Side-chain changes in a minibinder against ribonuclease VapC

The starting design was an 84-residue minibinder that lay with its first helix against a helical face of the target, ribonuclease VapC from Actinomycetota, and its N-terminal loop alongside a target strand.

Target sequence: MVEAQRAIADTSIFIGLEAQRYDSSLFEAYEWGVSVITLGELRLGVINARDPESAARRLSTYQLAQRFEPIGIDEMVSETWALLVSRLRAAGRKAPINASWIAATALAHEIPVVTQDADYDHMPGLQVIRL

Starting design: DKAWITMKQMEALLKAWDAVNLTMAFIITYIEKYGKYDKTVEENFEKLQRNMKDLAEVDPEAADGNEGRFLAVQKIVEEAKANS

Modelled complex:
């Protein structure tokens, strides 16, 4: 019955953890999941690394995201994405591709997104935790 | 549940993984540049072994995931030693 609160950590949270950009102590009660979209973005960062030290640090971040079984895109997430994007377009707002997929994952699972990015702030129905 | 982690777990695991991955990158780069086995390679390979043990203490499954990469670095070190 009493379970930790859950949220989807977007790509910025993993990058910020690597860079030590935030104090996470206020959210110690949360359990955090990761979208498969974020896994892809982190892998791209490994591929694009310019030197061995950067590649090693980015690999660690990618392995962390991979270790905890990233949440995939099933039919429910896909249908949620279509509704979300339709609503954003009808409101004249941007639907950034990767942020929209991550938001749809959170919406389908009925949990918030935790992020350092403003991309999520105006997505209808989405609970956003800004760090 | 494997899919859900705390920030404390994320920080501990990232630190342990960085220690392993940075040490591996150093050893590989050093041998590529100098082509030899010396005290620097020996000391860093011992450090890599300690860092792998530390990773296993934090998360044994994470350590298992790096075992193949560890064996590849070990082979590189052994080949450098044999050629010195």

Every structure and outcome here was computed, and nothing was measured.

In the binder's loop, W4 rested against target R6, E31, W32, G33, I71 and I111, while I5 paired its backbone with target W32. From the helix, M7, M10, L13 and L14 covered a hydrophobic patch that included target F14, L17, W32, L64 and F68. Further along, binder W17, D18 and N21 formed a set of hydrogen bonds with target S60 and Q63. Each candidate was made from, and compared with, the best design so far, called the template.

Candidate 1. A25I left predicted affinity about the same. Alanine at this helix position touched target P52, and the larger isoleucine also reached A56. However, binder L22 lost its packing against target E53 and A56, so one contact may simply have replaced another.

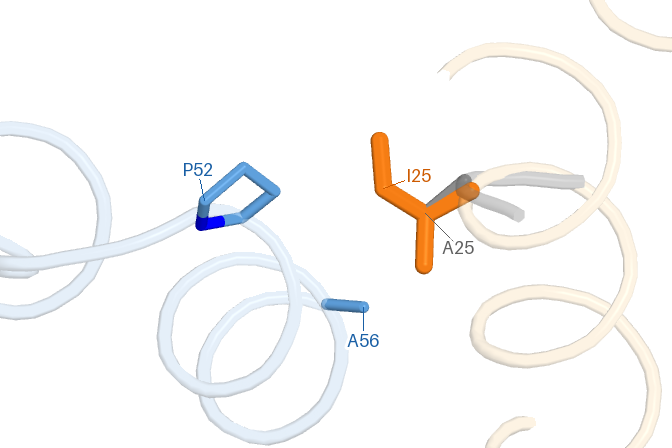
A25I beside target P52 and A56, with the old side chain gray, the new one orange and target residues blue. Here and below, any dashes link polar atoms that lie close in one sampled model; the text counts only contacts that most of the models share.

Candidate 2. The predicted effect of E11M was neutral. The helix glutamate had leaned on target L17 and hydrogen-bonded to S24, whereas methionine only grazed L17 and Y22. Its hydrophobic side chain apparently found little to settle against.

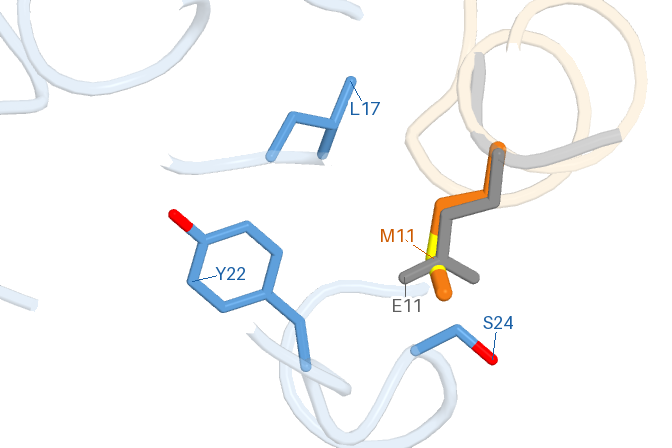
E11M with target L17, Y22 and S24.

Candidate 3. With I5S, predicted affinity decreased. Serine kept the loop's backbone bond to target W32 and still touched F68, although binder W17 lost contacts with target Q63 and L64. A small polar residue probably covered the F68 ring less well than isoleucine.

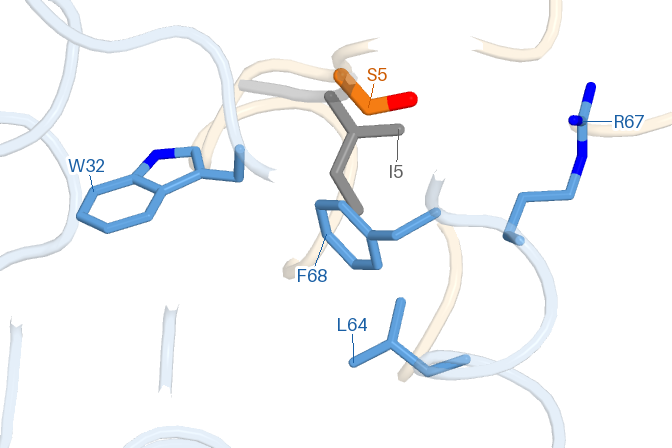
I5S with target W32, L64, R67 and F68.

Candidate 4. M10E had a strongly negative predicted effect. Methionine had reached from the helix into target F14, L17, W32 and L64, and glutamate exchanged all of these for F27. The likely cause was the cost of burying a charge among hydrophobic side chains.

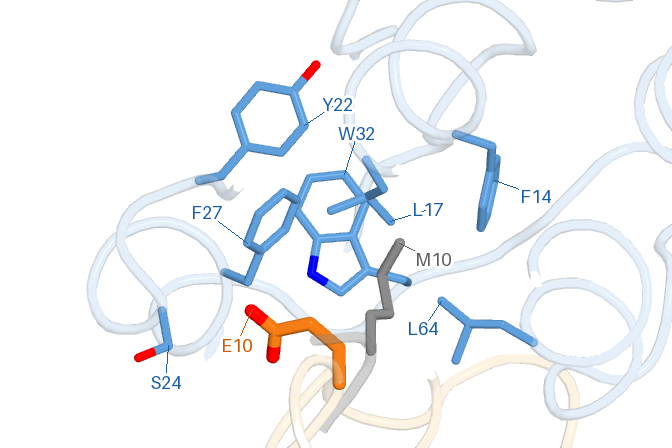
M10E among target F14, L17, F27, W32 and L64.

Candidate 5. L22H decreased predicted affinity. Histidine met the same target residues as the helix leucine, E53, A56 and R57, so the local contacts did not explain the result.

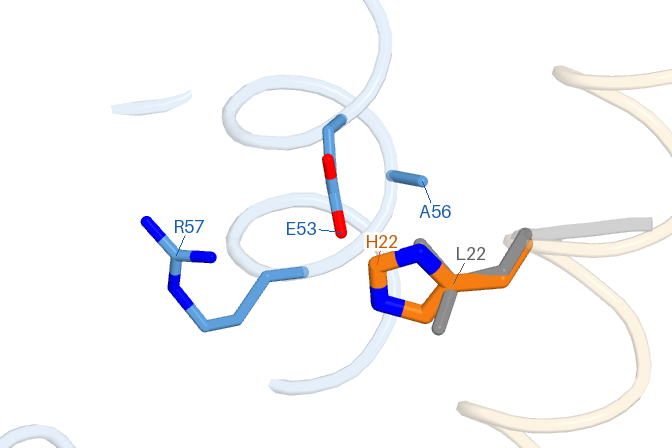
L22H beside target E53, A56 and R57.

Candidate 6. For L22R, the predicted effect was negative. Arginine merely brushed target E53 and A56 and lost R57, while binder D18 gave up a hydrogen bond to target S60. Together with the histidine result, this suggested that the site preferred a nonpolar side chain.

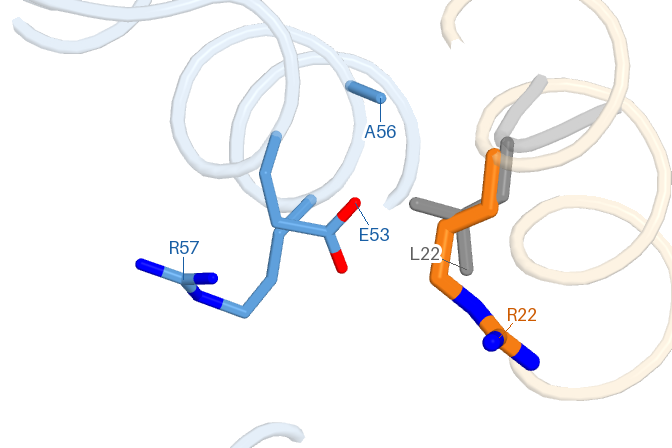
L22R beside target E53, A56 and R57.

Candidate 7. W4E sharply decreased predicted affinity. Tryptophan had spread its ring across the target's strands, but glutamate held no lasting contact. The binder shifted, and its I5 parted from target W32 and F68, suggesting that the ring had anchored the loop.

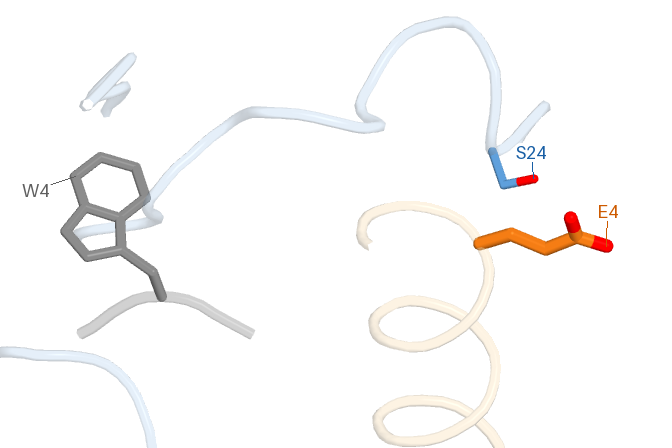
W4E with target S24, the old binder overlaid on the new pose.

Candidate 8. M7S made little difference to predicted affinity. Near the start of the helix, methionine had lain against target L17, Y22, S24 and W32. Serine instead hydrogen-bonded to W32 and the backbone of F27, which may have repaid the lost packing.

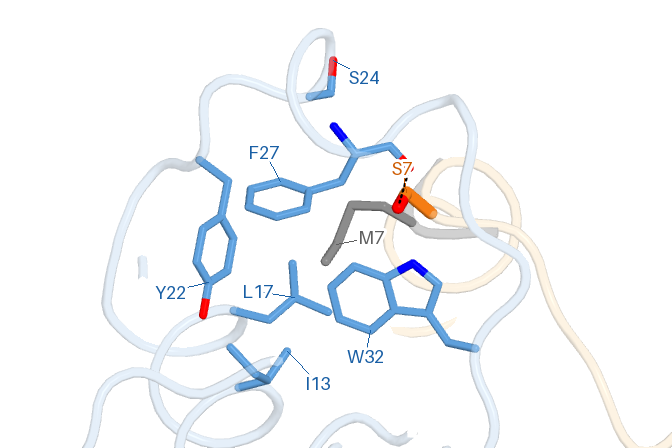
M7S among target L17, Y22, S24, F27 and W32.

Candidate 9. With N21M, predicted affinity decreased steeply. The helix asparagine had touched target A56 and hydrogen-bonded to S60 and Q63, bonds that methionine was ill-equipped to replace. The candidate could not be placed reliably on the target, leaving its contacts unknown.

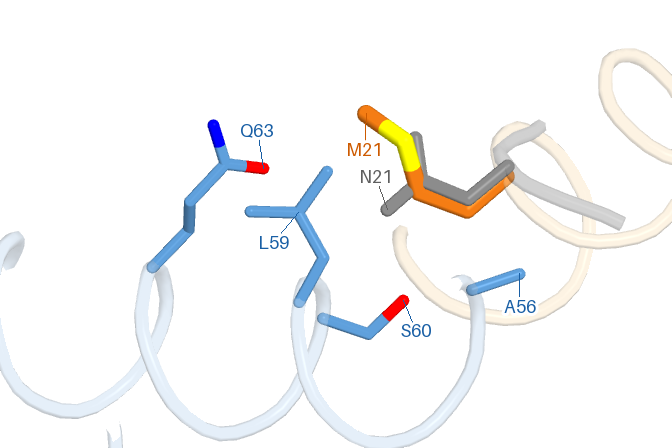
N21M with target A56, L59, S60 and Q63.

Candidate 10. The predicted effect of N21S was strongly negative. Serine retained the contact with target A56 and the bond to S60, but both this position and binder N66 lost their bonds to target Q63. Serine was probably too short to bridge S60 and Q63 as the amide had.

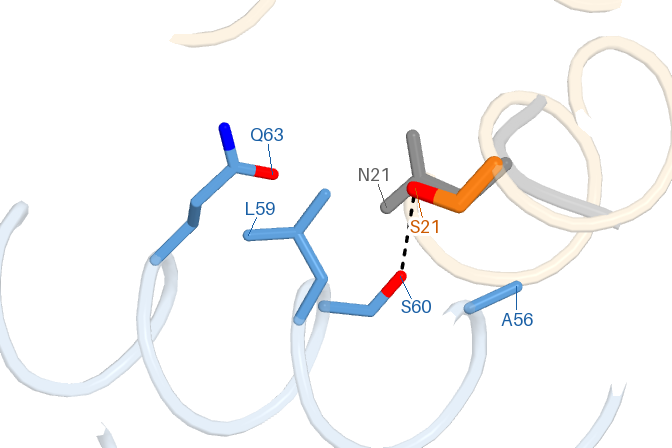
N21S with target A56, L59, S60 and Q63.

Candidate 11. W4D decreased predicted affinity. Aspartate found no stable partner in place of tryptophan's broad packing, the binder moved, and its I5 lost the backbone bond to target W32. As with glutamate, the loop seemed to need the missing ring.

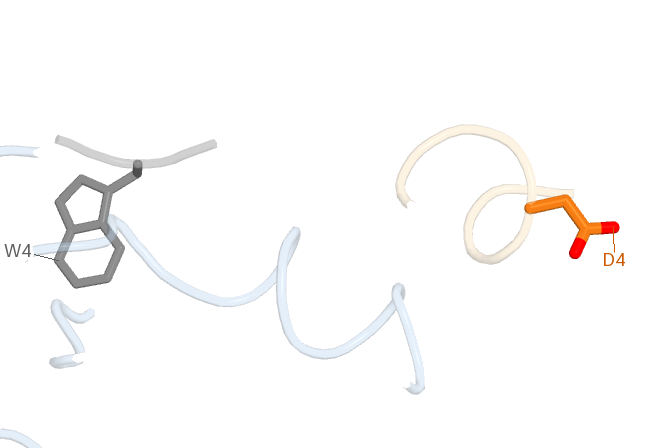
W4D, the old binder overlaid on the new pose, with no target residue near enough to draw.

Candidate 12. L14R had a negative predicted effect. The helix leucine had touched target L17, E18 and S60. Arginine left L17 and hydrogen-bonded to target T61 and the backbone of R57, while binder W17 lost contacts with target Q63 and L64. The new bonds apparently did not cover those losses.

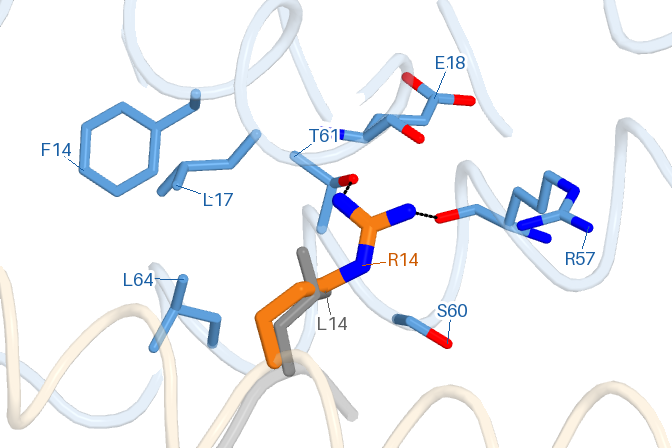
L14R among target L17, E18, R57, S60 and T61.

Candidate 13. E11K increased predicted affinity, and this candidate replaced the starting design as the template. Lysine kept the hydrogen bond to target S24 but no longer leaned on L17, and binder M10 gained target F68. Since methionine had made no difference here, the benefit may have come from pairing that bond with a positive charge near target E28.

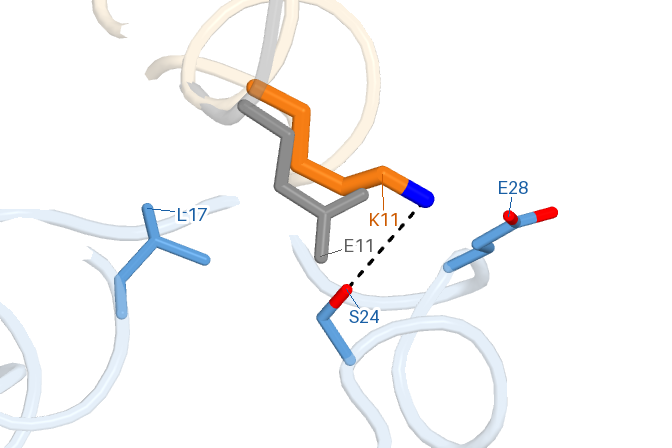
E11K with target L17, S24 and E28.

Candidate 14. W4E, now made alongside K11, had a strongly negative predicted effect. With tryptophan's packing on the target's strands removed, no dependable placement emerged. The lysine in the helix did not appear to make the loop anchor dispensable.

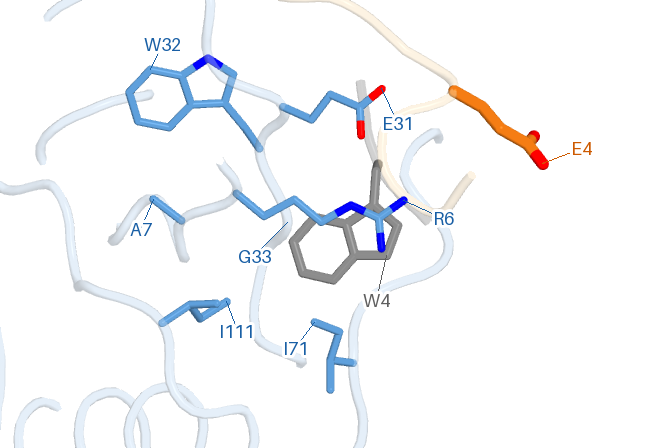
W4E overlaid on the earlier design's pose, with target R6, E31, W32, G33, I71 and I111.

Candidate 15. N21L greatly decreased predicted affinity. Leucine, close to asparagine in size, fitted against target A56, L59 and S60 but could not hydrogen-bond to S60 or Q63. Like methionine and serine, it pointed to a need for both bonds.

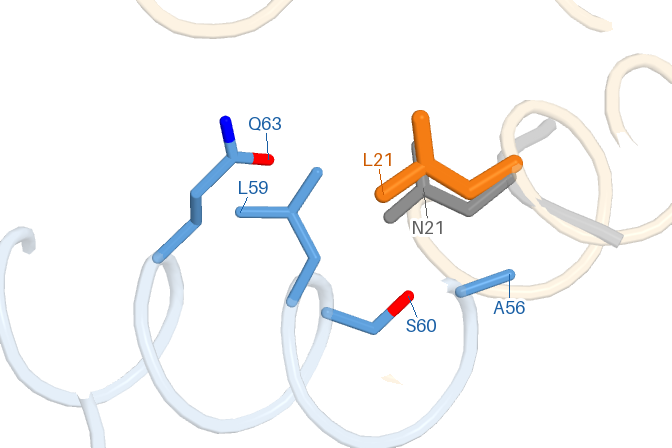
N21L with target A56, L59, S60 and Q63.

Candidate 16. For I5D, the predicted effect was large and negative. Aspartate lost the backbone pairing with target W32 and the contact with F68, only skimming F27. The pose shifted, and binder W4 came away from target E31 and W32. A charge seemed to suit this hydrophobic spot even less than serine had.

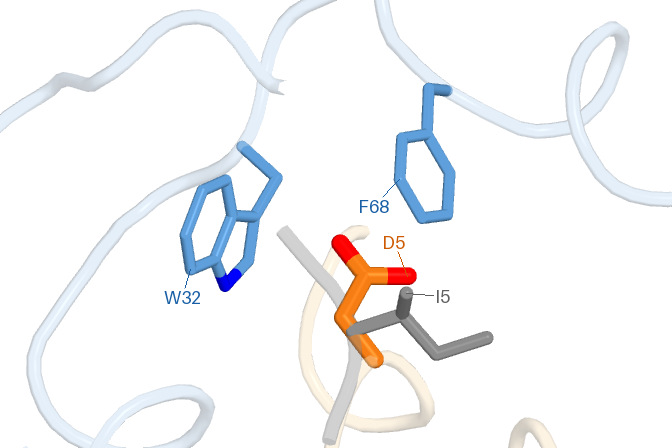
I5D with target W32 and F68, the old binder overlaid on the new pose.

Candidate 17. With D1K, predicted affinity increased, and the change joined E11K in the template. The terminal aspartate, salt-bridged to target R6 at the start, had hardly reached it in the E11K design. Lysine lay along target R67, F68 and E69, and binder K2 gained a backbone bond to target R67. Removing a negative charge near target E69 may have helped the loop settle there.

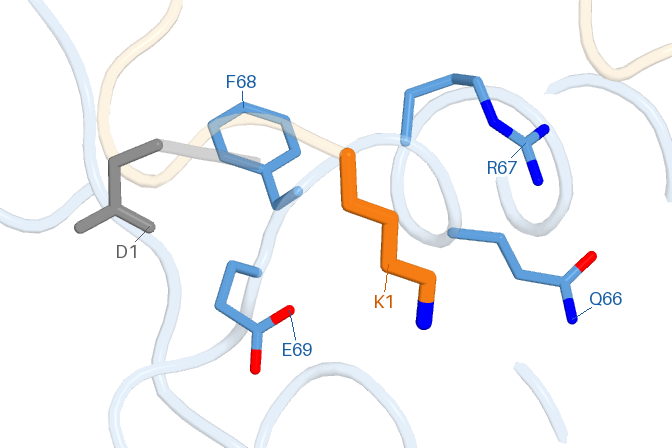
D1K with target Q66, R67, F68 and E69, the old binder overlaid on the new pose.

Candidate 18. W4S brought a large decrease in predicted affinity. Serine traded tryptophan's packing for glancing contact with target Y30 and E31, and binder K1 lost its hold on target R67, F68 and E69. Because serine carried no charge, loss of the ring best explained all the results at this position.

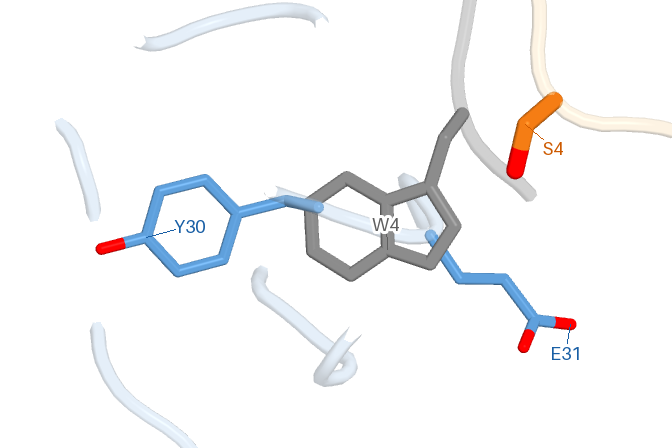
W4S with target Y30 and E31, the old binder overlaid on the new pose.

Candidate 19. K11R left predicted affinity essentially unchanged, and the template kept lysine. Arginine preserved the hydrogen bond to target S24 and added a salt bridge to E28. Either positive residue seemed to serve, perhaps because competition from water left the bridge worth little.

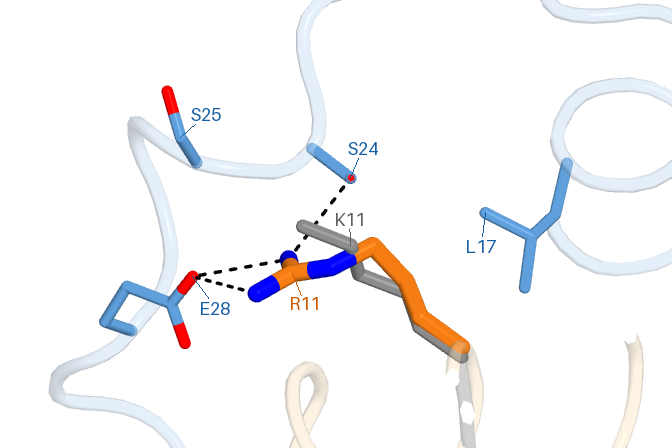
K11R with target L17, S24, S25 and E28.

The best design overall was candidate 17, carrying D1K+E11K. Its predicted affinity was far above that of the start, and its interface was modelled with confidence.

Final design: KKAWITMKQMKALLKAWDAVNLTMAFIITYIEKYGKYDKTVEENFEKLQRNMKDLAEVDPEAADGNEGRFLAVQKIVEEAKANS

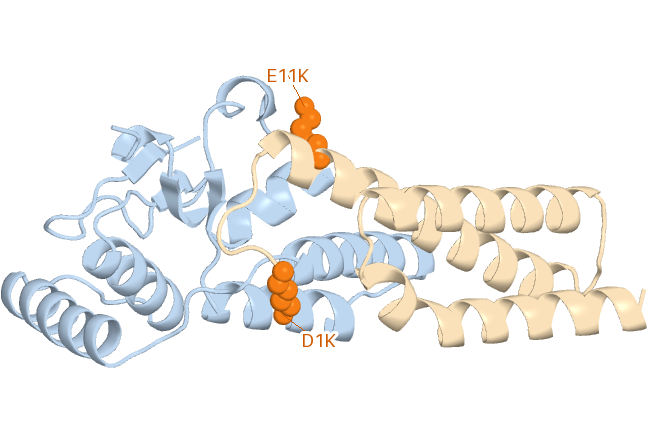
The final complex, with the target pale blue, the binder pale orange and the side chains of D1K+E11K as orange spheres.

Against this target, the predictions favored an interface carried by binder positions 4, 5, 10 and 21. That meant a broad aromatic ring at 4 on the target's strands, a hydrophobic residue at 5 with its backbone paired to target W32, a nonpolar side chain at 10 in the hydrophobic patch, and asparagine at 21 bridging target S60 and Q63. They also favored leucine at 14 and 22, lysine at 1, and lysine or arginine at 11, while tolerating serine at 7 and isoleucine at 25. They weighed against acidic residues at 4, 5 and 10, serine at 4 and 5, polar replacements for those leucines, and any change at 21 that gave up either hydrogen bond.